Q: What surface of the target does the binder cover?

A: Mainly a helical face of a bacterial HicB family antitoxin, where methionine, alanine, leucine and tyrosine side chains sit beside acidic ones. The complexes here are models, so every binding outcome is a prediction rather than a measurement.

Q: The target sequence is: MIAKVPLILDPQPEGGYTVTSPLLRGLVTEGDTIAEALHNAQDAFQAMVEMHEYLDEPLPPELFIKHSDGEPLKAEILAPVTLPVPVS

The starting nanobody, numbered sequentially along its chain, is: EVQLVESGGGLVQAGGSLRLSCAASGFTHPIQYMTWYRQAPGKEREWVAAIDSKGYTLYADSVKGRFTISRDNSKNTVYLQMNSLKPEDTAVYYCNVRTKITSSYKENYWGQGTQVTVSS

Computed backbone of the complex, before any changes:
Amino acid sequence: MIAKVPLILDPQPEGGYTVTSPLLRGLVTEGDTIAEALHNAQDAFQAMVEMHEYLDEPLPPELFIKHSDGEPLKAEILAPVTLPVPVS
Amino acid sequence: EVQLVESGGGLVQAGGSLRLSCAASGFTHPIQYMTWYRQAPGKEREWVAAIDSKGYTLYADSVKGRFTISRDNSKNTVYLQMNSLKPEDTAVYYCNVRTKITSSYKENYWGQGTQVTVSS
């Protein structure tokens, strides 16, 4: 089963990002980089899945996509780009 | 012996705040989840907020943005900070711990409850 979790990464004045989800209002985490923020969001989502199971409360069905084994998945990344330093 | 002891309830005017505490003792294994429930007169008991051992939280829609759950693992204590209280928040508030040893086994432990009354 695959979930597609919408995220908002808000940059913080001290650096890094706060992560929230418009579909999962209880999902709140943070990270110093985009990669860390997304990793922590995945950990936070898994914790929410487990807490919903614990409480016998269903997750919003909009999270889940239909996917058959062997079908390609579309994905995108948010990646900072570091250009090579020119040789002087 | 397992005990859950709630405290911090009382009478407060609408828009006010209260902080509830629940101290857990006698558990032989680490407590994974601690949950606040509430029960208004004539209504079924409903969950309000839950927190896991790592500090991840979940809130019922009716209390999001107004209530904050937290825990102190060193004291096995869970807290509920209740802000912007409304008359519909009037209920007995219960602390709950469930242990899940297998997929077919759950034990529920409840405190005695603490009354919260919000006057208009």
């Amino acid at each position: 089963m695959i979930a597609k979790v919408p995220l908002i990464l808000d940059p913080q004045p001290e650096g890094g990002y706060t992560v929230t989800s418009p579909l999962l209002r209880g999902l709140v985490t943070e990270g110093d980089t985009i990669a860390e923020a997304l990793h922590n969001a995945q950990d936070a989502f898994q914790a929410m899945v487990e807490m919903h199971e614990y409480l016998d409360e269903p997750l919003p069905p909009e999270l889940f996509i239909k996917h058959s084994d062997g079908e390609p998945l579309k994905a995108e990344i948010l990646a900072p780009v570091t250009l090579p330093v020119p040789v002087s | 012996e397992v005990q859950l002891v709630e405290s911090g309830g009382g009478l407060v005017q609408a828009g006010g705040s209260l902080r509830l505490s629940c101290a857990a003792s006698g558990f032989t294994h680490p407590i994974q989840y601690m949950t606040w429930y509430r029960q208004a007169p004539g209504k079924e008991r409903e969950w309000v907020a839950a927190i896991d051992s790592k500090g991840y939280t979940l809130y019922a829609d009716s209390v999001k943005g107004r209530f904050t759950i937290s825990r102190d693992n060193s004291k096995n204590t869970v807290y509920l900070q209740m802000n912007s209280l409304k008359p519909e928040d009037t209920a007995v508030y219960y602390c709950n711990v469930r242990t899940k040893i297998t997929s077919s086994y759950k034990e529920n432990y409840w405190g005695q409850g603490t009354q919260v009354t919000v006057s208009s």

How do they meet?

A: The binder's Y33 in CDR1 rests on target M51 and Y54. In CDR2, Y56 covers target A44 and A47, and L58 meets target M51 and H52. Framework W47 lies against target L55 and E57, and K64 against target R25. In CDR3, R98 hydrogen-bonds to target Y54 and forms a salt bridge with target D56.

Q: In which direction does Q32I+D52W+K54S push predicted binding?

A: Sharply downward, with no reliable pose. Binder Q32 and K54 have no lasting contacts to lose, while D52 grazes target A47 and M51. Tryptophan may be too bulky there.

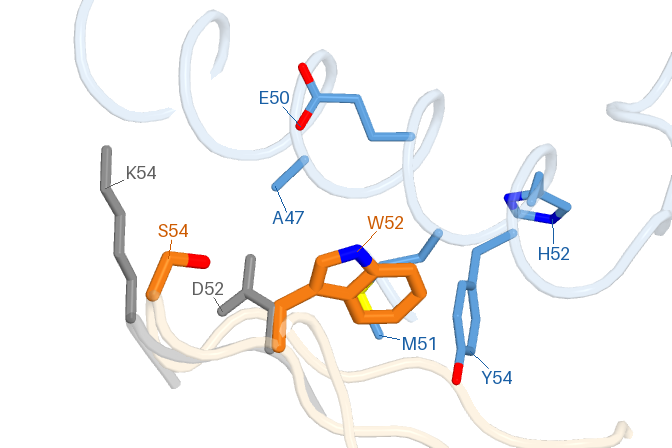
D52W and K54S overlaid on the earlier pose near target A47 and M51, with old side chains gray, new ones orange and target residues blue. Throughout, dashed lines are the polar contacts of just the one model drawn; a bond that most other predictions lack is treated as absent in the text.

Q: What's the predicted effect of Y33D+T57H+L58G on binding?

A: Negative, strongly, and the binder's placement becomes uncertain. Binder T57 only skims target G26 and M51, but Y33 and L58 both cover M51. Aspartate and glycine probably leave that hydrophobic side chain bare.

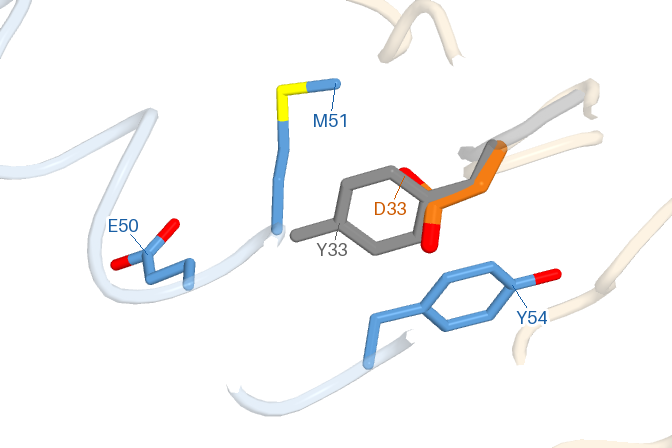
Y33D overlaid on the earlier pose beside target E50, M51 and Y54.

Q: Should I expect Y33N+Y56L+N96H to boost binding?

A: No, expect a steep decline, with no settled complex. The binder gives up the rings covering target M51, Y54, A44 and A47, which smaller side chains may not replace. Its N96, in CDR3, only brushes target Y54 to begin with.

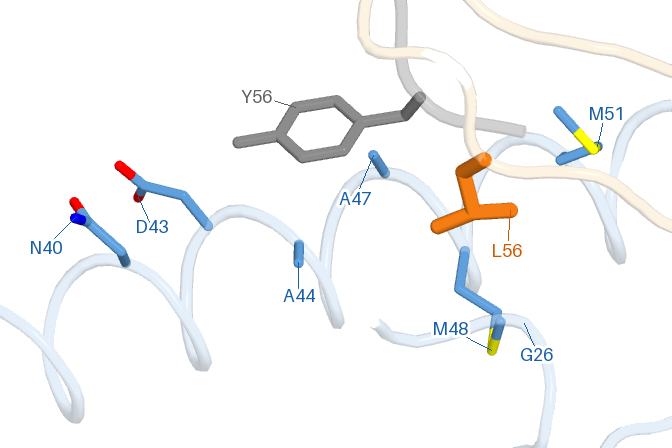
Y56L near target A44, A47 and M48.

Q: Which direction does the modeled affinity move with Y33L+T35W+Y56L?

A: Far downward, without a trustworthy pose. Leucine keeps binder positions 33 and 56 hydrophobic but lacks a flat ring. Tryptophan might also crowd CDR1 position 35, where threonine lightly touches target Y54 and L55.

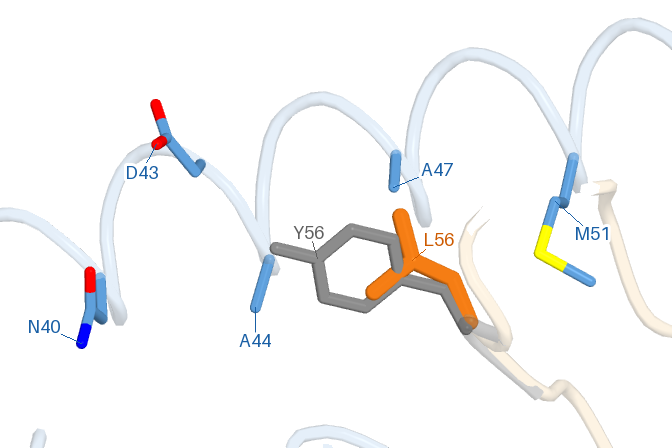
Y56L overlaid on the earlier pose near target A44 and A47.

Q: Does Y33V+T35R+K106N gain or lose affinity compared with the running best?

A: It is predicted to lose a great deal, and its pose is unresolved. Binder valine 33 may fall short of target M51 and Y54, while arginine 35 brings charge toward hydrophobic target L55. Binder K106, in CDR3, has no steady partner to lose.

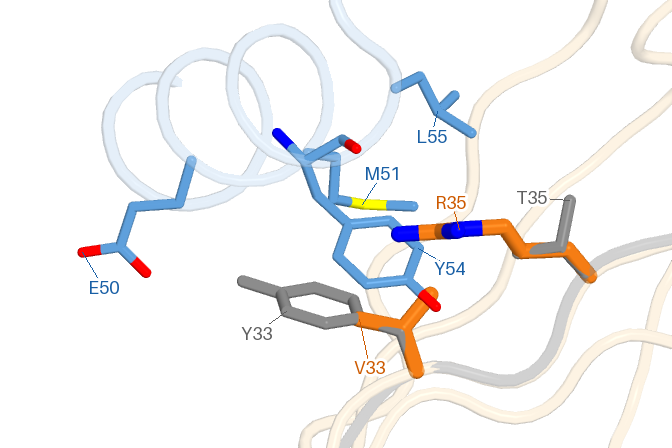
Y33V and T35R overlaid on the earlier pose near target M51, Y54 and L55.

Q: Which way does Y33S+A50W+R98K push predicted binding?

A: Steeply downward, with no dependable fit. Besides removing the binder's ring at 33, it adds bulk in CDR2 where A50 just reaches target M51 and L55. Lysine 98 keeps the charge but may not reproduce arginine's bonds to target Y54 and D56.

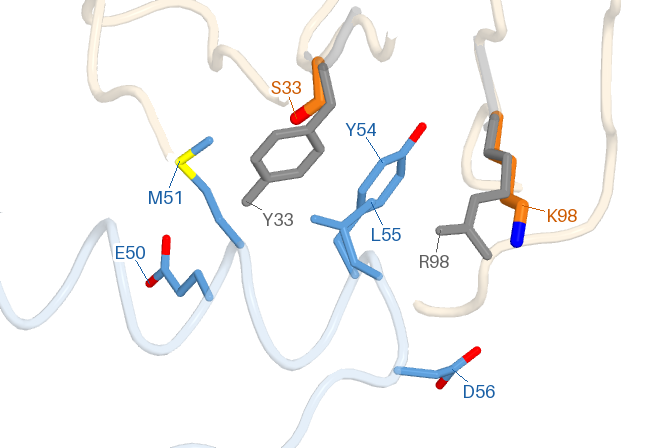
R98K and Y33S overlaid on the earlier pose near target M51, Y54 and D56.

Q: What's the predicted effect of D52E+Y56R+V97A?

A: Negative, by a wide margin, with no clear pose. The binder trades its ring over target A44 and A47 for a charge, lengthens the acid near target M51, and trims a CDR3 residue that grazes target Y54. Any of these could be responsible.

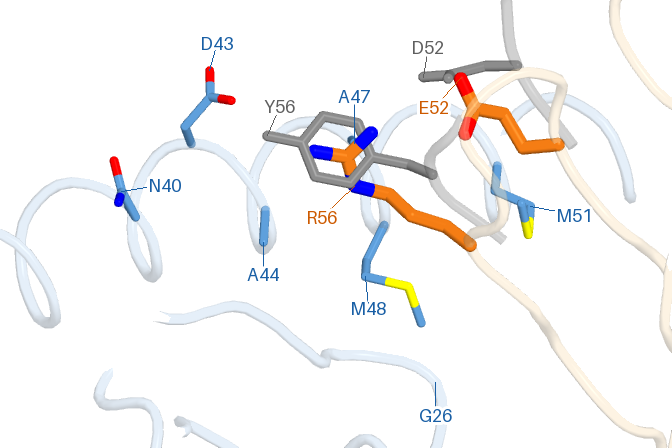
Y56R and D52E near target A44, A47 and M51.

Q: Should I expect Y33F+M34T+K100Q to boost binding?

A: Yes, a large boost is predicted, and this becomes the running best. Binder F33 covers target M51 and Y54 as tyrosine did, so the hydroxyl seems dispensable. In the binder's CDR1, T34 stays out of contact, while Q100 in CDR3 now brushes target E50.

The pose also shifts. Binder Q32 gains a hydrogen bond to target E50, binder K54 reaches target A44, and binder Y56 leaves target A44 and A47 for G26, M48, M51 and H52. Binder W47 loses its hydrogen bond to target E57. No single mutation can be credited.

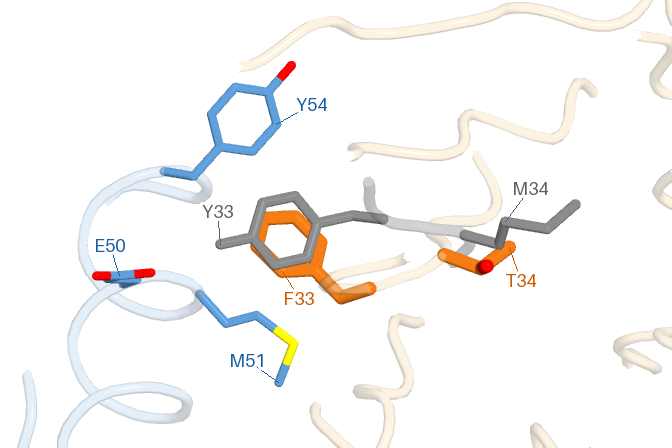
Y33F and M34T near target E50, M51 and Y54.

Q: Where does predicted affinity move with D52W+G55T+K106R?

A: Far downward, with no convincing pose. Binder D52 sits close to target A47, M48 and M51, so tryptophan again may not fit. Binder G55 has no steady contact but could matter for the CDR2 turn, and K106R keeps a positive charge near target E50.

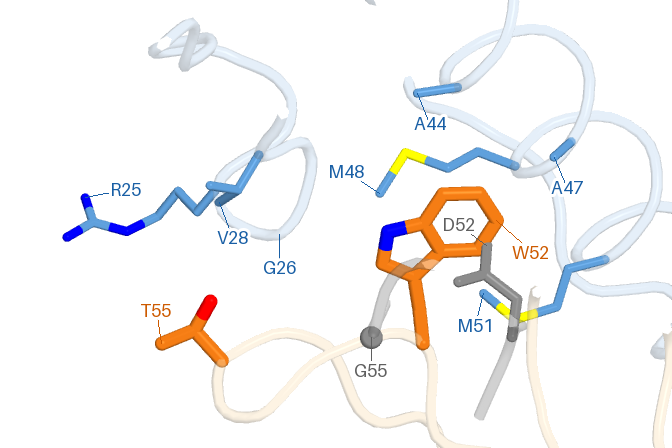
D52W and G55T near target A47, M48 and M51.

Q: Does Y56T+L58G+R98L gain or lose against the running best?

A: It loses heavily in the prediction and finds no definite placement. Binder Y56 hydrogen-bonds to target H52, L58 lies against target M51, H52 and E57, and R98 leans on target Y54. Shortening them all probably strips away too much contact.

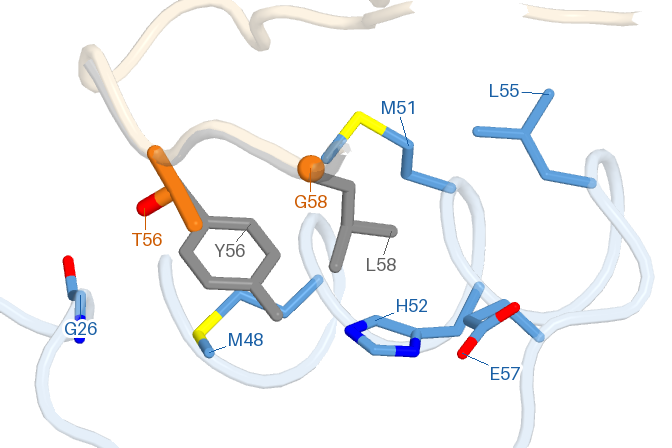
Y56T and L58G overlaid on the earlier pose near target M48, M51 and H52.

Q: In which direction does F33A+T35L+N108D push modeled binding?

A: Sharply downward, leaving the pose in doubt. Binder alanine 33 is unlikely to span target M51 and Y54, which is a plausible cause. The binder also gains bulk at 35, near target L55, and a charge at CDR3 position 108, where asparagine hydrogen-bonds to target Y54.

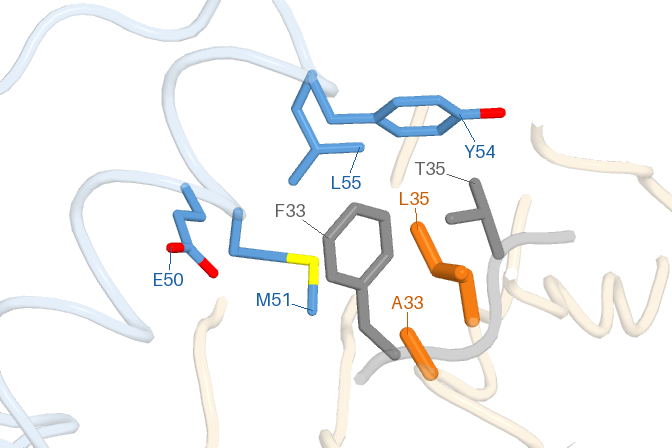
F33A and T35L near target M51, Y54 and L55.

Q: What's the predicted effect of F33V+D52L+Y56M?

A: Negative, and the binder sits differently. Its V33 meets target V28, its L52 meets target T18, V28, T29 and E30, and its M56 meets target Q12. These positions all leave the helix, and their new contacts apparently don't compensate.

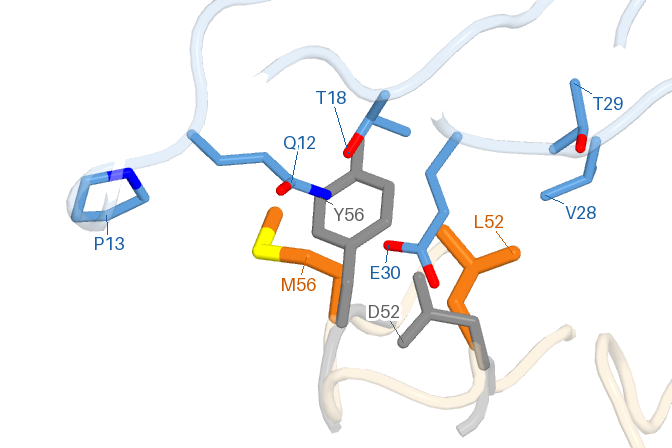
Y56M and D52L near target Q12, T18, V28 and T29, with the old binder overlaid on the new pose.

Q: Should I expect Y56R+K106R+N108D to boost binding?

A: Yes, a boost is predicted, and this becomes the running best. Binder R56 gives up tyrosine's hydrogen bond to target H52 for one to the backbone of target V28, and lies along target A44 and M48. Arginine suits such a site, with a hydrocarbon stem and a hydrogen-bonding tip. Binder R106 forms a salt bridge with target E50, which lysine only grazed, and D108 keeps asparagine's bond to target Y54.

Binder T57 gains a backbone-to-backbone hydrogen bond with target G26, and binder N96 bonds to target Y54, though binder K54 leaves target A44. Each of these mutations appears earlier in a losing combination, so context evidently matters.

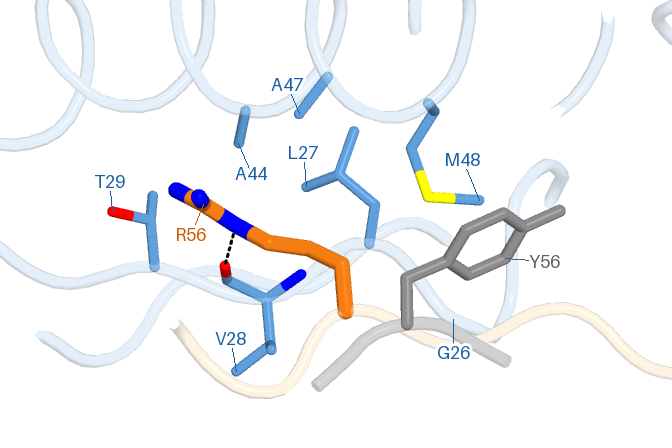
Y56R near target G26, V28, A44 and M48.

Q: Which direction does predicted affinity move with A50L+D52W+D108W?

A: Far downward, with no credible pose. Binder A50 and D52 both skim target M51, so enlarging them may overfill that space. Tryptophan 108 also removes the aspartate that bonds to target Y54.

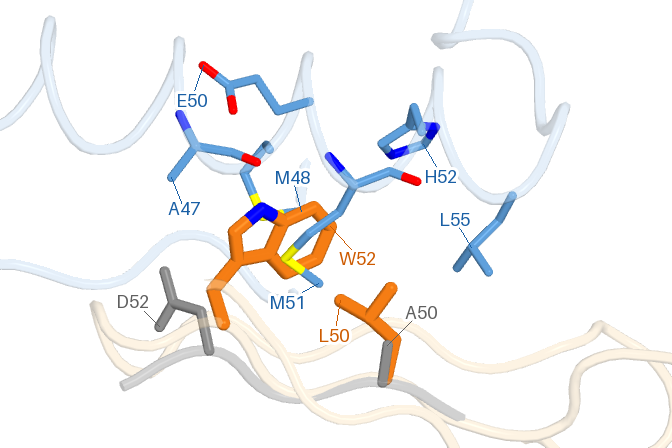
D52W and A50L overlaid on the earlier pose near target A47, M51 and L55.

Q: Does H29Y+P30D+R56Y gain or lose affinity compared with the running best?

A: It is predicted to lose affinity. Binder Y56 regains its hydrogen bond to target H52, but the bonds from R56 to target V28 and from binder T57 to target G26 disappear. That suggests those backbone bonds help. Binder positions 29 and 30 make no lasting contact before or after, though they could alter CDR1's shape.

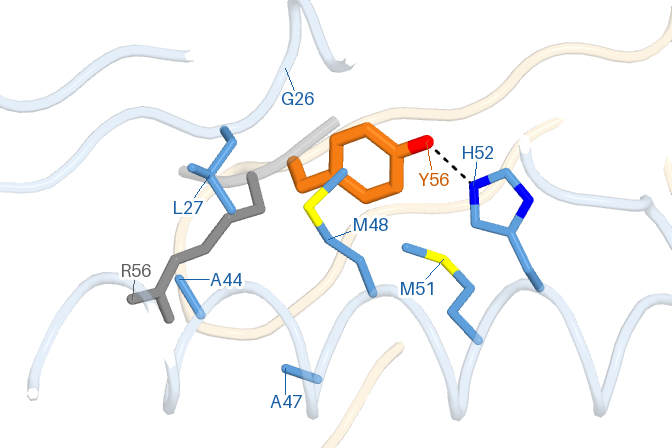
R56Y near target G26, M48, M51 and H52.

Q: Which way does F33L+R56Y+L58Y push predicted binding?

A: Steeply downward, with no well-defined complex. The binder loses its ring over target M51 and Y54 and its arginine bond to target V28. Tyrosine 58 may also be too large where leucine meets target H52 and E57.

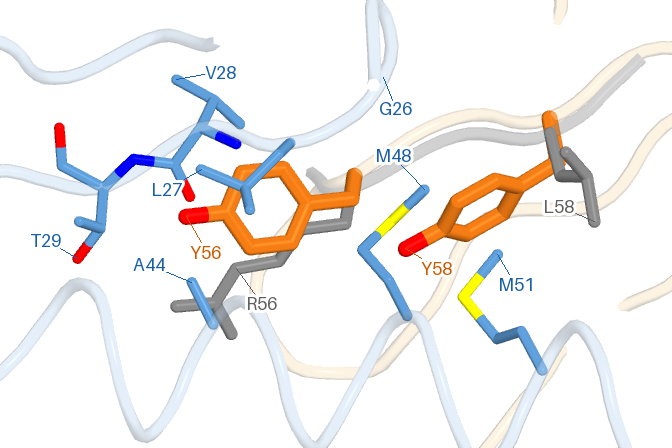
R56Y and L58Y overlaid on the earlier pose near target G26, V28 and M48.

Q: Which design comes out best overall?

A: The one carrying Y33F+M34T+K100Q and Y56R+K106R+N108D. It is predicted to bind far better than the start, with moderate confidence in the interface.

Its sequence is: EVQLVESGGGLVQAGGSLRLSCAASGFTHPIQFTTWYRQAPGKEREWVAAIDSKGRTLYADSVKGRFTISRDNSKNTVYLQMNSLKPEDTAVYYCNVRTQITSSYREDYWGQGTQVTVSS

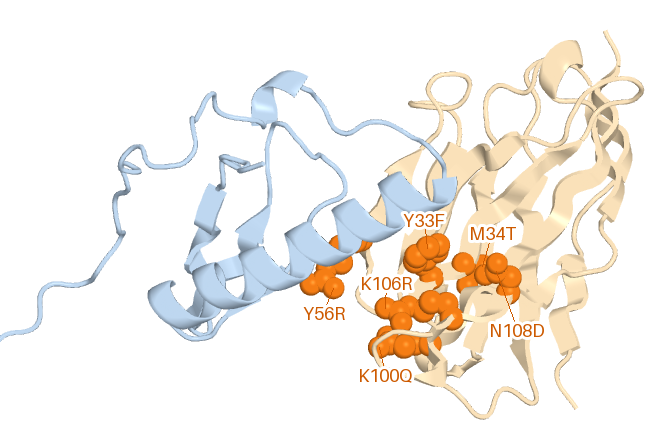
The whole final complex, with the target pale blue, the binder pale orange and side chains that differ from the start as orange spheres.

Q: What does this target want from a binder?

A: The predictions favor an aromatic ring at binder 33 over target M51 and Y54, with phenylalanine in the best design. Binder N96, R98 and D108 surround target Y54 with hydrogen bonds and packing, while Q32 and positively charged R106 engage target E50. At binder 56 they favor arginine reaching the backbone of target V28, with T57 pairing against target G26. Hydrophobic binder W47 and L58 cover target L55, H52 and E57.

They disfavor nonaromatic residues at binder 33, tryptophan at 52, extra bulk at 35 or 50, and glycine or tyrosine at 58. Every mutation comes with others, so these preferences are inferences from combinations.